The target is a GlxA family transcriptional regulator with an amidase domain, from Actinomycetes, and the chain used here may be just one domain of it. The site spans several helices and loops, with a cluster of arginines beside a largely nonpolar patch.

Target sequence: MANSVARRLVMPPHRPGGQAQFVAAPVQVEGEHVLAELMAWALGRLERPLTVADLARRANMSPRHLGRQFRSVSGQAPLQWLLAQRVRRAQELLESTGESVESVARSTGMGTATTLRRQFKRVVGVTPDTYRRSFRGAL

The starting design is a 91-residue helical minibinder: SELDKDLDEMYEKGAKLVEEGKSPEKVMKEYLKTKEKIQKKVVEEGKKMSQKERKEELAQARDGFEDIQEQLEYLLLMEARKRAKEKKKKQ

Computed backbone of the complex, before any changes:
Amino acid sequence: MANSVARRLVMPPHRPGGQAQFVAAPVQVEGEHVLAELMAWALGRLERPLTVADLARRANMSPRHLGRQFRSVSGQAPLQWLLAQRVRRAQELLESTGESVESVARSTGMGTATTLRRQFKRVVGVTPDTYRRSFRGAL
Amino acid sequence: SELDKDLDEMYEKGAKLVEEGKSPEKVMKEYLKTKEKIQKKVVEEGKKMSQKERKEELAQARDGFEDIQEQLEYLLLMEARKRAKEKKKKQ
Repeated sequence: MANSVARRLVMPPHRPGGQAQFVAAPVQVEGEHVLAELMAWALGRLERPLTVADLARRANMSPRHLGRQFRSVSGQAPLQWLLAQRVRRAQELLESTGESVESVARSTGMGTATTLRRQFKRVVGVTPDTYRRSFRGAL
Repeated sequence: SELDKDLDEMYEKGAKLVEEGKSPEKVMKEYLKTKEKIQKKVVEEGKKMSQKERKEELAQARDGFEDIQEQLEYLLLMEARKRAKEKKKKQ
């Protein structure tokens, strides 16, 4: 746990102070921070019924502008990014707990097991039950 | 841009229909009608652009339509789930 955080902090290159002052300051700095803050905000609230309109409002952007920003940074549209993060949270729960698929669906904002199974299979390629079984050492 | 405004209005119109409880069929019919209107506008405005710019504008429109379709389908699912939950509570 602590080692993974330290590695992450060391891996990003440390920029010299002088050049850090001029790193694209006038063009990209403000938009980059807004999107990063939006993503962090959304990650803390995945269980809520978030829509693209909610994300756009939070970022003070139109939905279309937000869409371009998400595609530029993540390669995904905002809704697809949100659902992918919910699936990732579901993977963590399936790996580390014994929660039912229905409970995982509610905890991750998918609502129902049916919705979770559909999105999980779309993103991961297998069902949540199969994923848990293969992760738990069935190989 | 003009495409961005048109796409934002397209989404807002569809989302409002979902909020008002309109059927998925009604929501998607209006989506398709608006999509056709915007496509014609993009093609016509593209005549004033270079070939490269025209290709990029068409790609942006395509991405926007796909995004909006997915977003509206997501809203319809959320609304259906909300209604099913309230019906079960009432019973």

Every structure here is computed, and every effect comes from comparing predicted interfaces rather than from measurement.

From binder helix 1, Asp4, Leu7 and Asp8 gather around target Arg64, while Tyr11 rests on target Ala53. On binder helix 3, Gln60, Asp63 and Asp67 meet the target's arginines. Further along, binder Gln71, Tyr74, Leu75 and Met78 cover the patch formed by target Pro49 to Val52 and Leu79. All mutations are in the binder, each made on the baseline, meaning the best design so far.

If p.Leu7Phe with p.Gln71Phe is tested, it is expected to come out far behind the starting design. Binder Leu7 lies against target Arg64, and binder Gln71 against target Val52 and Leu79, but the variant has no reliable pose. Either ring may be too bulky for its place.

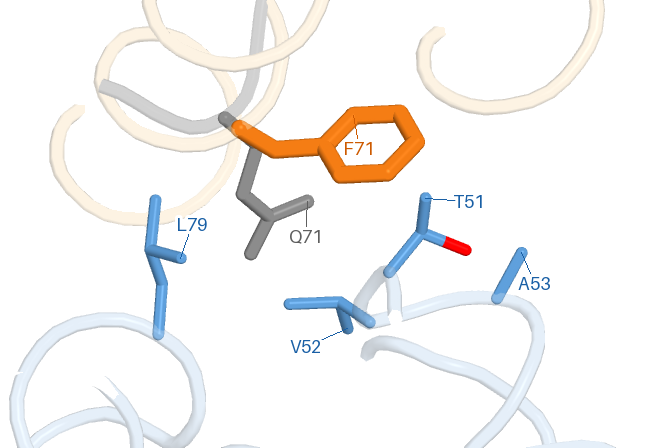
Binder p.Gln71Phe on the baseline pose near target Thr51, Val52, Ala53 and Leu79, with the old side chain gray, the new one orange and target residues blue. Only one of the repeated predictions is pictured each time, with dashes for its possible hydrogen bonds; some don't hold up in repeat predictions, and the text doesn't count them.

With p.Leu77Ile, predicted affinity improves greatly. The binder's leucine only grazes target Thr115, and the isoleucine grazes both that residue and target Arg118. Elsewhere, binder Tyr74 gains packing on target Thr51, while binder Gln71 leaves target Leu79. These small shifts do not readily explain so large a gain. Ile77 joins the baseline.

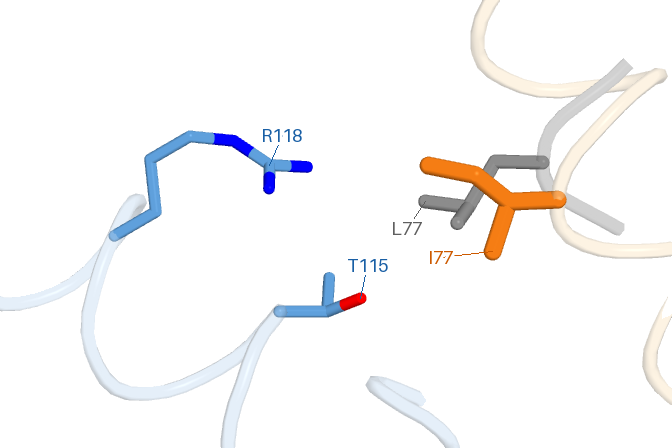
Binder p.Leu77Ile beside target Thr115 and Arg118.

The verdict on p.Asp63Glu with p.Asp67Asn is sharply reduced binding in the prediction. Binder Asp63 leans on target Arg71, and binder Asp67 forms salt bridges to target Arg64 and Arg71. The variant cannot be placed with confidence. Losing the charge at 67 is a plausible cause, though the longer acid at 63 may contribute.

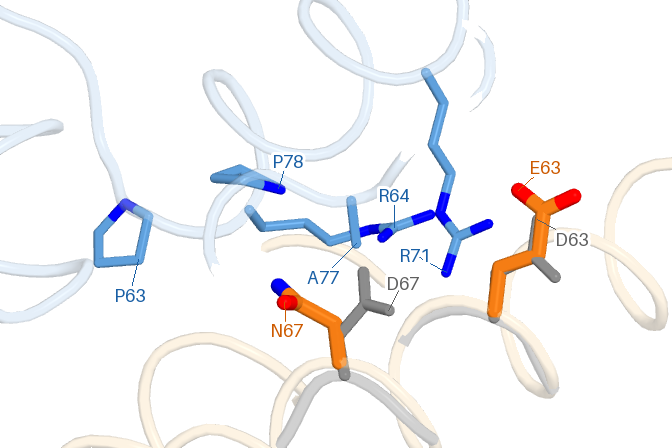
Binder p.Asp63Glu and p.Asp67Asn on the baseline pose, near target Pro63, Arg64 and Arg71.

For p.Asp63Asn with p.Asp67Phe, modelled affinity appears far lower than the baseline's. Both acids facing target Arg71 are now gone, and no dependable pose emerges. A neutral amide and an aromatic ring probably cannot replace carboxylates against so positive a surface.

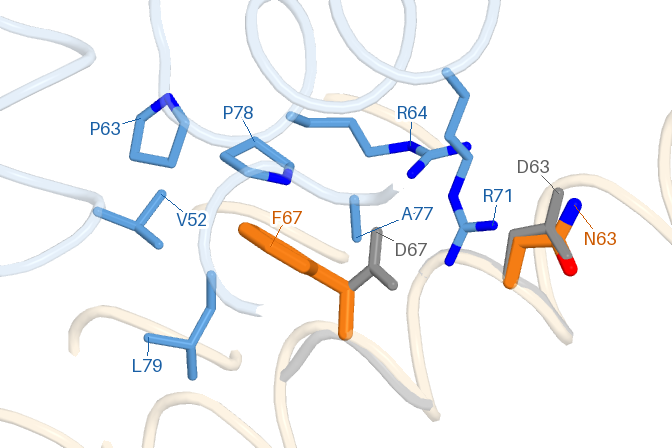
Binder p.Asp63Asn and p.Asp67Phe on the baseline pose, near target Val52, Arg64, Arg71 and Leu79.

Combining p.Gln60Tyr and p.Tyr74Trp greatly weakens computed binding. Binder Gln60 hydrogen-bonds to target Arg64 and Arg68. Binder Tyr74 sits on target Thr51 and Leu79 and hydrogen-bonds to the target's Leu50 backbone and Arg86. Both replacements are larger, and tryptophan lacks the hydroxyl, so either could explain why the variant's pose is uncertain.

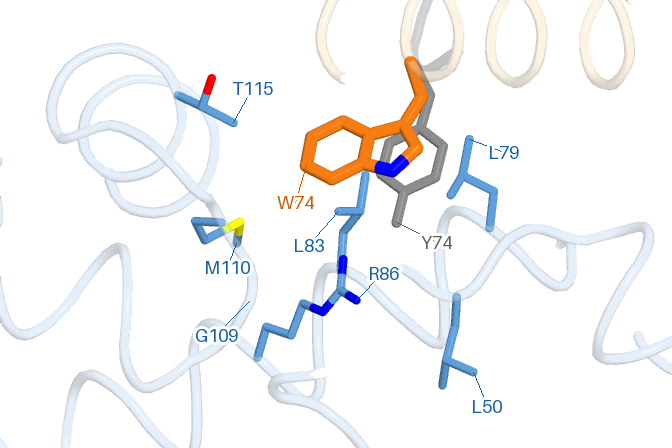
Binder p.Tyr74Trp on the baseline pose, among target Leu50, Leu79, Leu83 and Arg86.

The binder with p.Asp67Ser and p.Gln71Lys is predicted to underperform the baseline badly. It adopts a different pose, in which neither new residue holds a steady contact. Gone are the salt bridges from binder Asp67 and the packing of binder Gln71 on target Val52. Removing an acid and adding a base probably makes this face a poor match for the arginines.

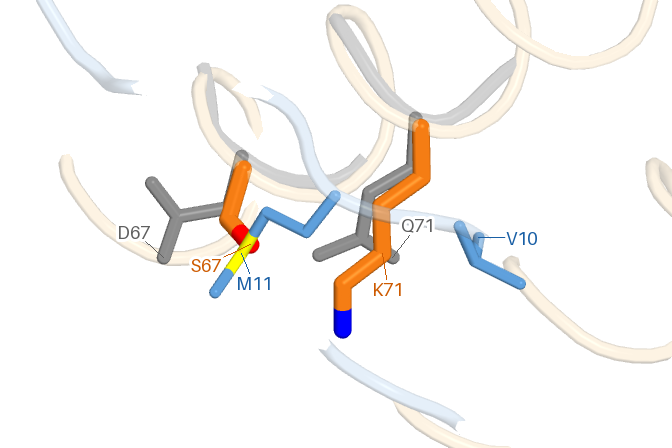
Binder p.Asp67Ser and p.Gln71Lys with target Val10 and Met11, the old binder overlaid on the new pose.

Tested alone, p.Tyr11Asp is expected to fall far behind the baseline. The binder's tyrosine lies across target Ala53 and Pro63, and with aspartate there is no trustworthy pose. A short, charged side chain presumably cannot cover these nonpolar residues, however many arginines are nearby.

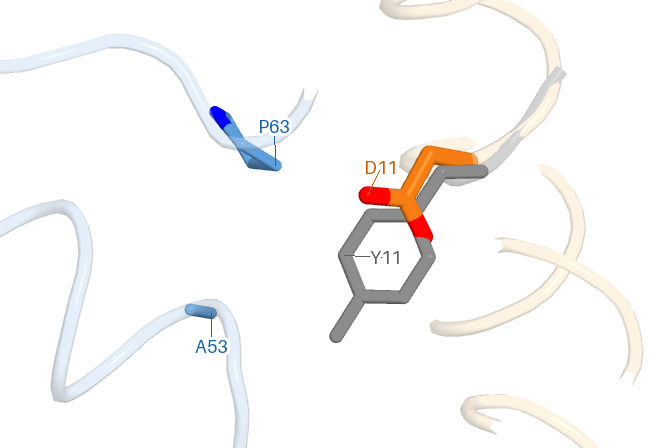
Binder p.Tyr11Asp on the baseline pose, beside target Ala53 and Pro63.

With p.Ile68Val and p.Ile77Phe, predicted affinity worsens greatly. Binder Ile68 has no persistent target contact, and binder Ile77 only brushes target Thr115 and Arg118, so the contacts say little about why the pose becomes unreliable. Crowding by the ring or altered packing within the binder are both possible.

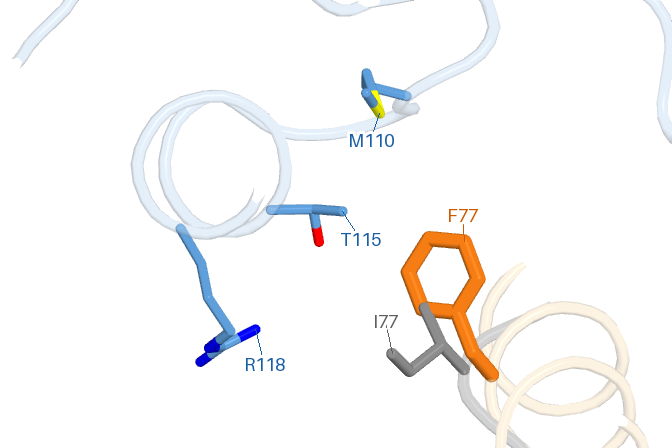
Binder p.Ile77Phe near target Met110, Thr115 and Arg118.

The computed verdict on p.Glu70Arg with p.Met78Leu is much weaker binding. Binder Glu70 lightly touches target Leu79 and Gln80, while binder Met78 lies over target Pro49 and Thr51. The variant finds no convincing placement. Arginine may be repelled by the basic site, or branched leucine may lack methionine's reach.

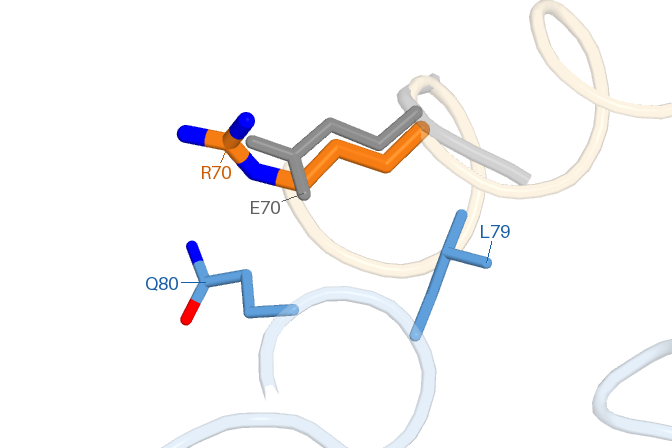
Binder p.Glu70Arg on the baseline pose, beside target Leu79 and Gln80.

For p.Gln60Arg with p.Gln71Asn, affinity as modelled seems far below the baseline's. The first puts a positive charge where binder Gln60 bonds to target Arg64 and Arg68, and the second shortens the side chain that reaches target Val52. Repulsion or lost reach could each account for the poorly defined pose.

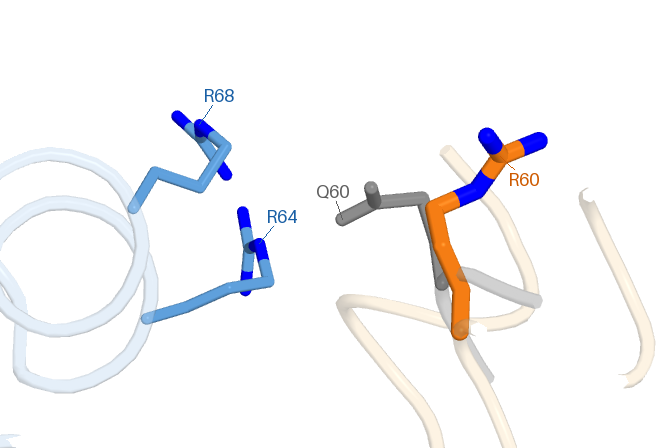
Binder p.Gln60Arg near target Arg64 and Arg68.

Pairing p.Tyr11Ser with p.Ile77Gln weakens predicted binding severely. Serine removes the ring over target Ala53 and Pro63, glutamine puts a polar group near target Thr115, and the pose is again in doubt. This fits a need for nonpolar bulk at binder position 11, though the second mutation may share the blame.

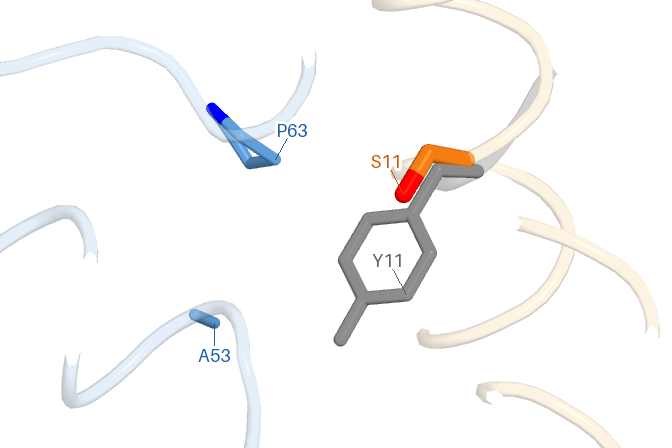
Binder p.Tyr11Ser on the baseline pose, beside target Ala53 and Pro63.

The binder with p.Tyr74Phe and p.Arg81Val falls far short of the baseline in computed binding. Phenylalanine keeps the ring but has no hydroxyl for target Leu50 and Arg86. Binder Arg81 hydrogen-bonds to the backbone of target Met110 and lies along target Gly111 and Thr112, a loop valine is unlikely to reach. Either loss could leave the variant without a secure pose.

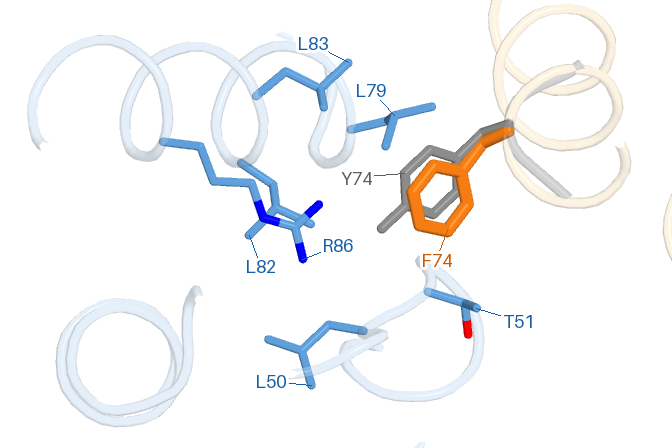
Binder p.Tyr74Phe on the baseline pose, among target Leu50, Thr51, Leu79 and Arg86.

If p.Arg81Lys is tested, the prediction is that it will trail the baseline by a wide margin. The charge is preserved, yet the binder no longer docks reliably. This suggests that the target's Met110 to Thr112 loop prefers arginine's longer reach and flat, hydrogen-bonding guanidinium.

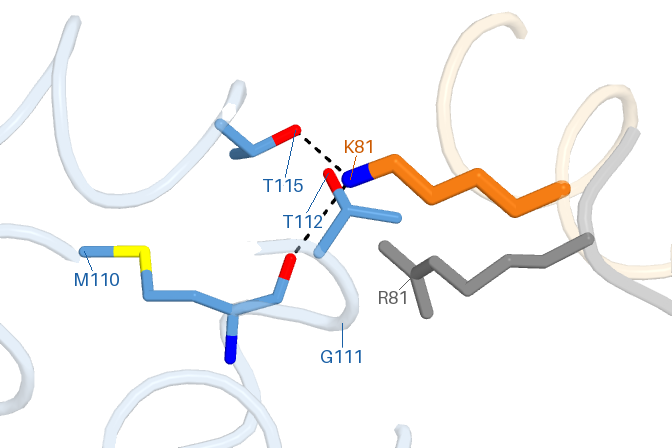
Binder p.Arg81Lys near target Met110, Gly111, Thr112 and Thr115.

With p.Asp63Glu and p.Tyr74Lys, modelled affinity drops steeply. The acid on target Arg71 is lengthened, the tyrosine gives way to a positive charge near target Arg86, and no clear pose results. The lysine looks the likelier cause, but neither mutation has been tried alone.

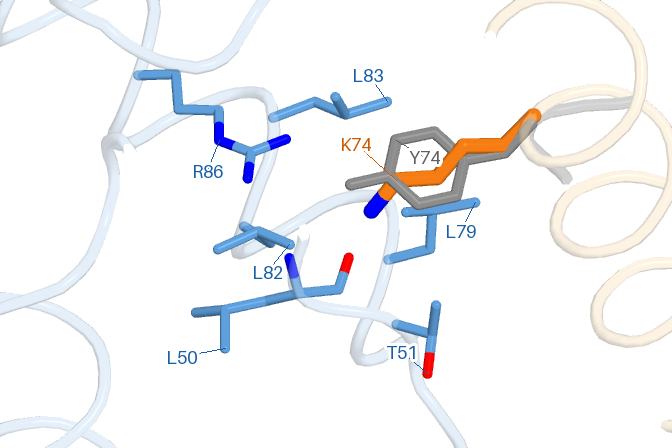
Binder p.Tyr74Lys on the baseline pose, among target Leu50, Thr51, Leu79 and Arg86.

The verdict on p.Glu56Lys with p.Gln71Glu is greatly improved predicted binding. Binder position 56 makes no steady target contact before or after. Binder Glu71 keeps the glutamine's packing on target Val52, reaches target Leu79 and adds a salt bridge to target Arg64. Glutamate has nearly the shape of glutamine, so it plausibly adds a complementary charge without disturbing the fit, although the gain cannot be assigned to it alone.

The surroundings shift too. Target Arg64 gains packing from binder Asp8 and Ile68 and a salt bridge from Asp8, while losing its salt bridge to binder Asp4 and a hydrogen bond to binder Gln60. Binder Tyr11 comes off target Ala53. Lys56 and Glu71 join Ile77 in the baseline.

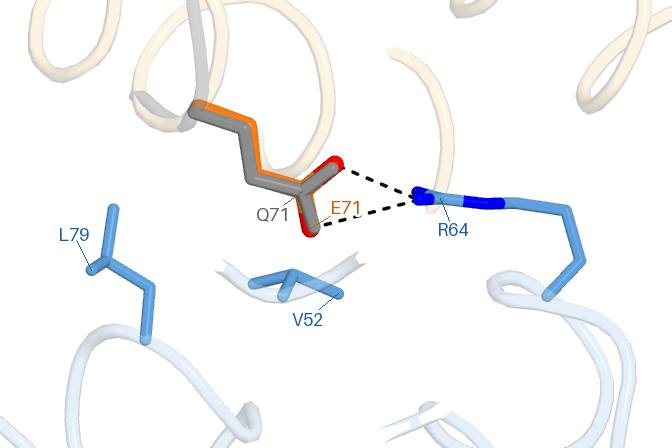
Binder p.Gln71Glu near target Val52, Arg64 and Leu79.

For p.Asp4Glu with p.Ile68Gln, computed affinity looks far lower than the baseline's. Binder Asp4 and Ile68 both press against target Arg64, and Asp4 also pairs with target Arg68. The variant has no well-defined pose, perhaps because a longer acid or a polar replacement for isoleucine upsets that packing.

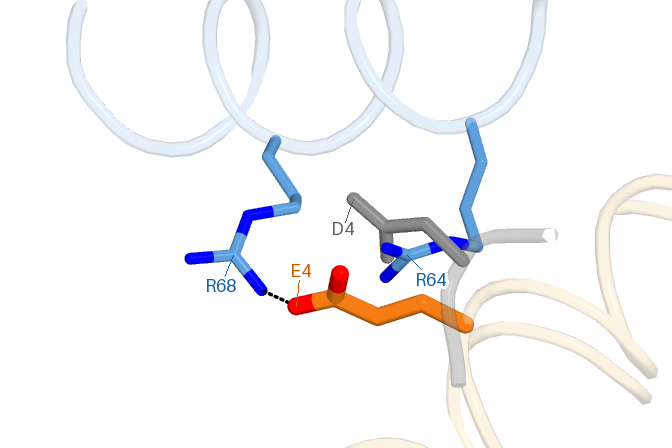
Binder p.Asp4Glu near target Arg64 and Arg68.

Introducing p.Glu70Asp and p.Tyr74Thr greatly weakens modelled binding. In this baseline, binder Glu70 hydrogen-bonds to target Gln80 and forms a salt bridge with target Arg122. Aspartate may fall short of both, and threonine is unlikely to span target Leu50, Leu79 and Arg86 as tyrosine does. The placement is too uncertain to show which matters more.

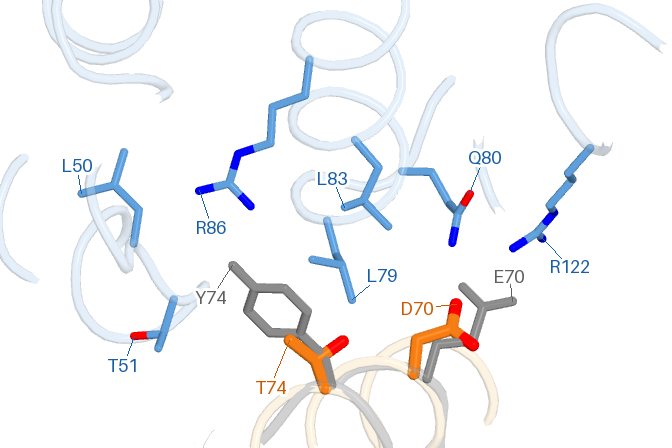
Binder p.Glu70Asp and p.Tyr74Thr on the baseline pose, near target Leu50, Leu79, Gln80, Arg86 and Arg122.

The best design overall carries p.Glu56Lys, p.Gln71Glu and p.Leu77Ile. Its interface is modelled with confidence, and it is predicted to bind far better than the start.

Final sequence: SELDKDLDEMYEKGAKLVEEGKSPEKVMKEYLKTKEKIQKKVVEEGKKMSQKERKKELAQARDGFEDIQEELEYLLIMEARKRAKEKKKKQ

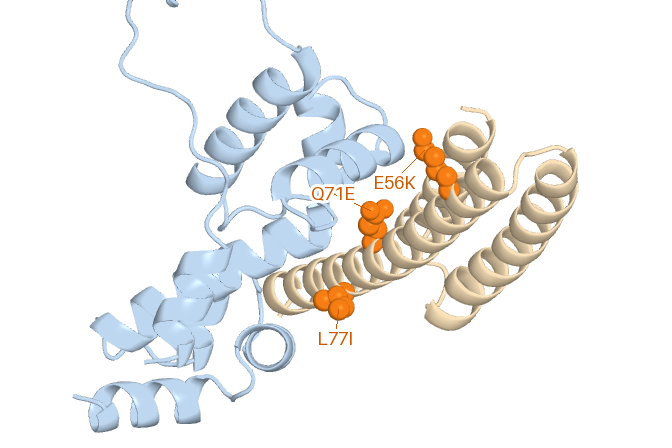
The final complex, with the target pale blue, the binder pale orange, and binder Lys56, Glu71 and Ile77 as orange spheres.

The predictions favor a binder that meets this target's arginines with acids. Binder Asp8 and Glu71 pair with target Arg64, binder Asp4 with target Arg68, binder Asp63 and Asp67 with target Arg71, and binder Glu70 with target Arg122. Nonpolar binder Leu7 and Ile68 flank target Arg64. Over the neighboring patch, the favored binder has Tyr74, offering both ring and hydroxyl, beside nonpolar Leu75 and Met78. Single mutations support isoleucine over leucine at binder position 77, arginine over lysine at 81, and tyrosine over aspartate at 11, although Tyr11 is not among the final contacts.

The predictions disfavor variants that neutralize or resize the binder's interface acids, bring positive charge toward the target's arginines, add bulky rings or replace binder Tyr74. Those warnings rest on paired mutations, so they are firmer as a pattern than for any one position.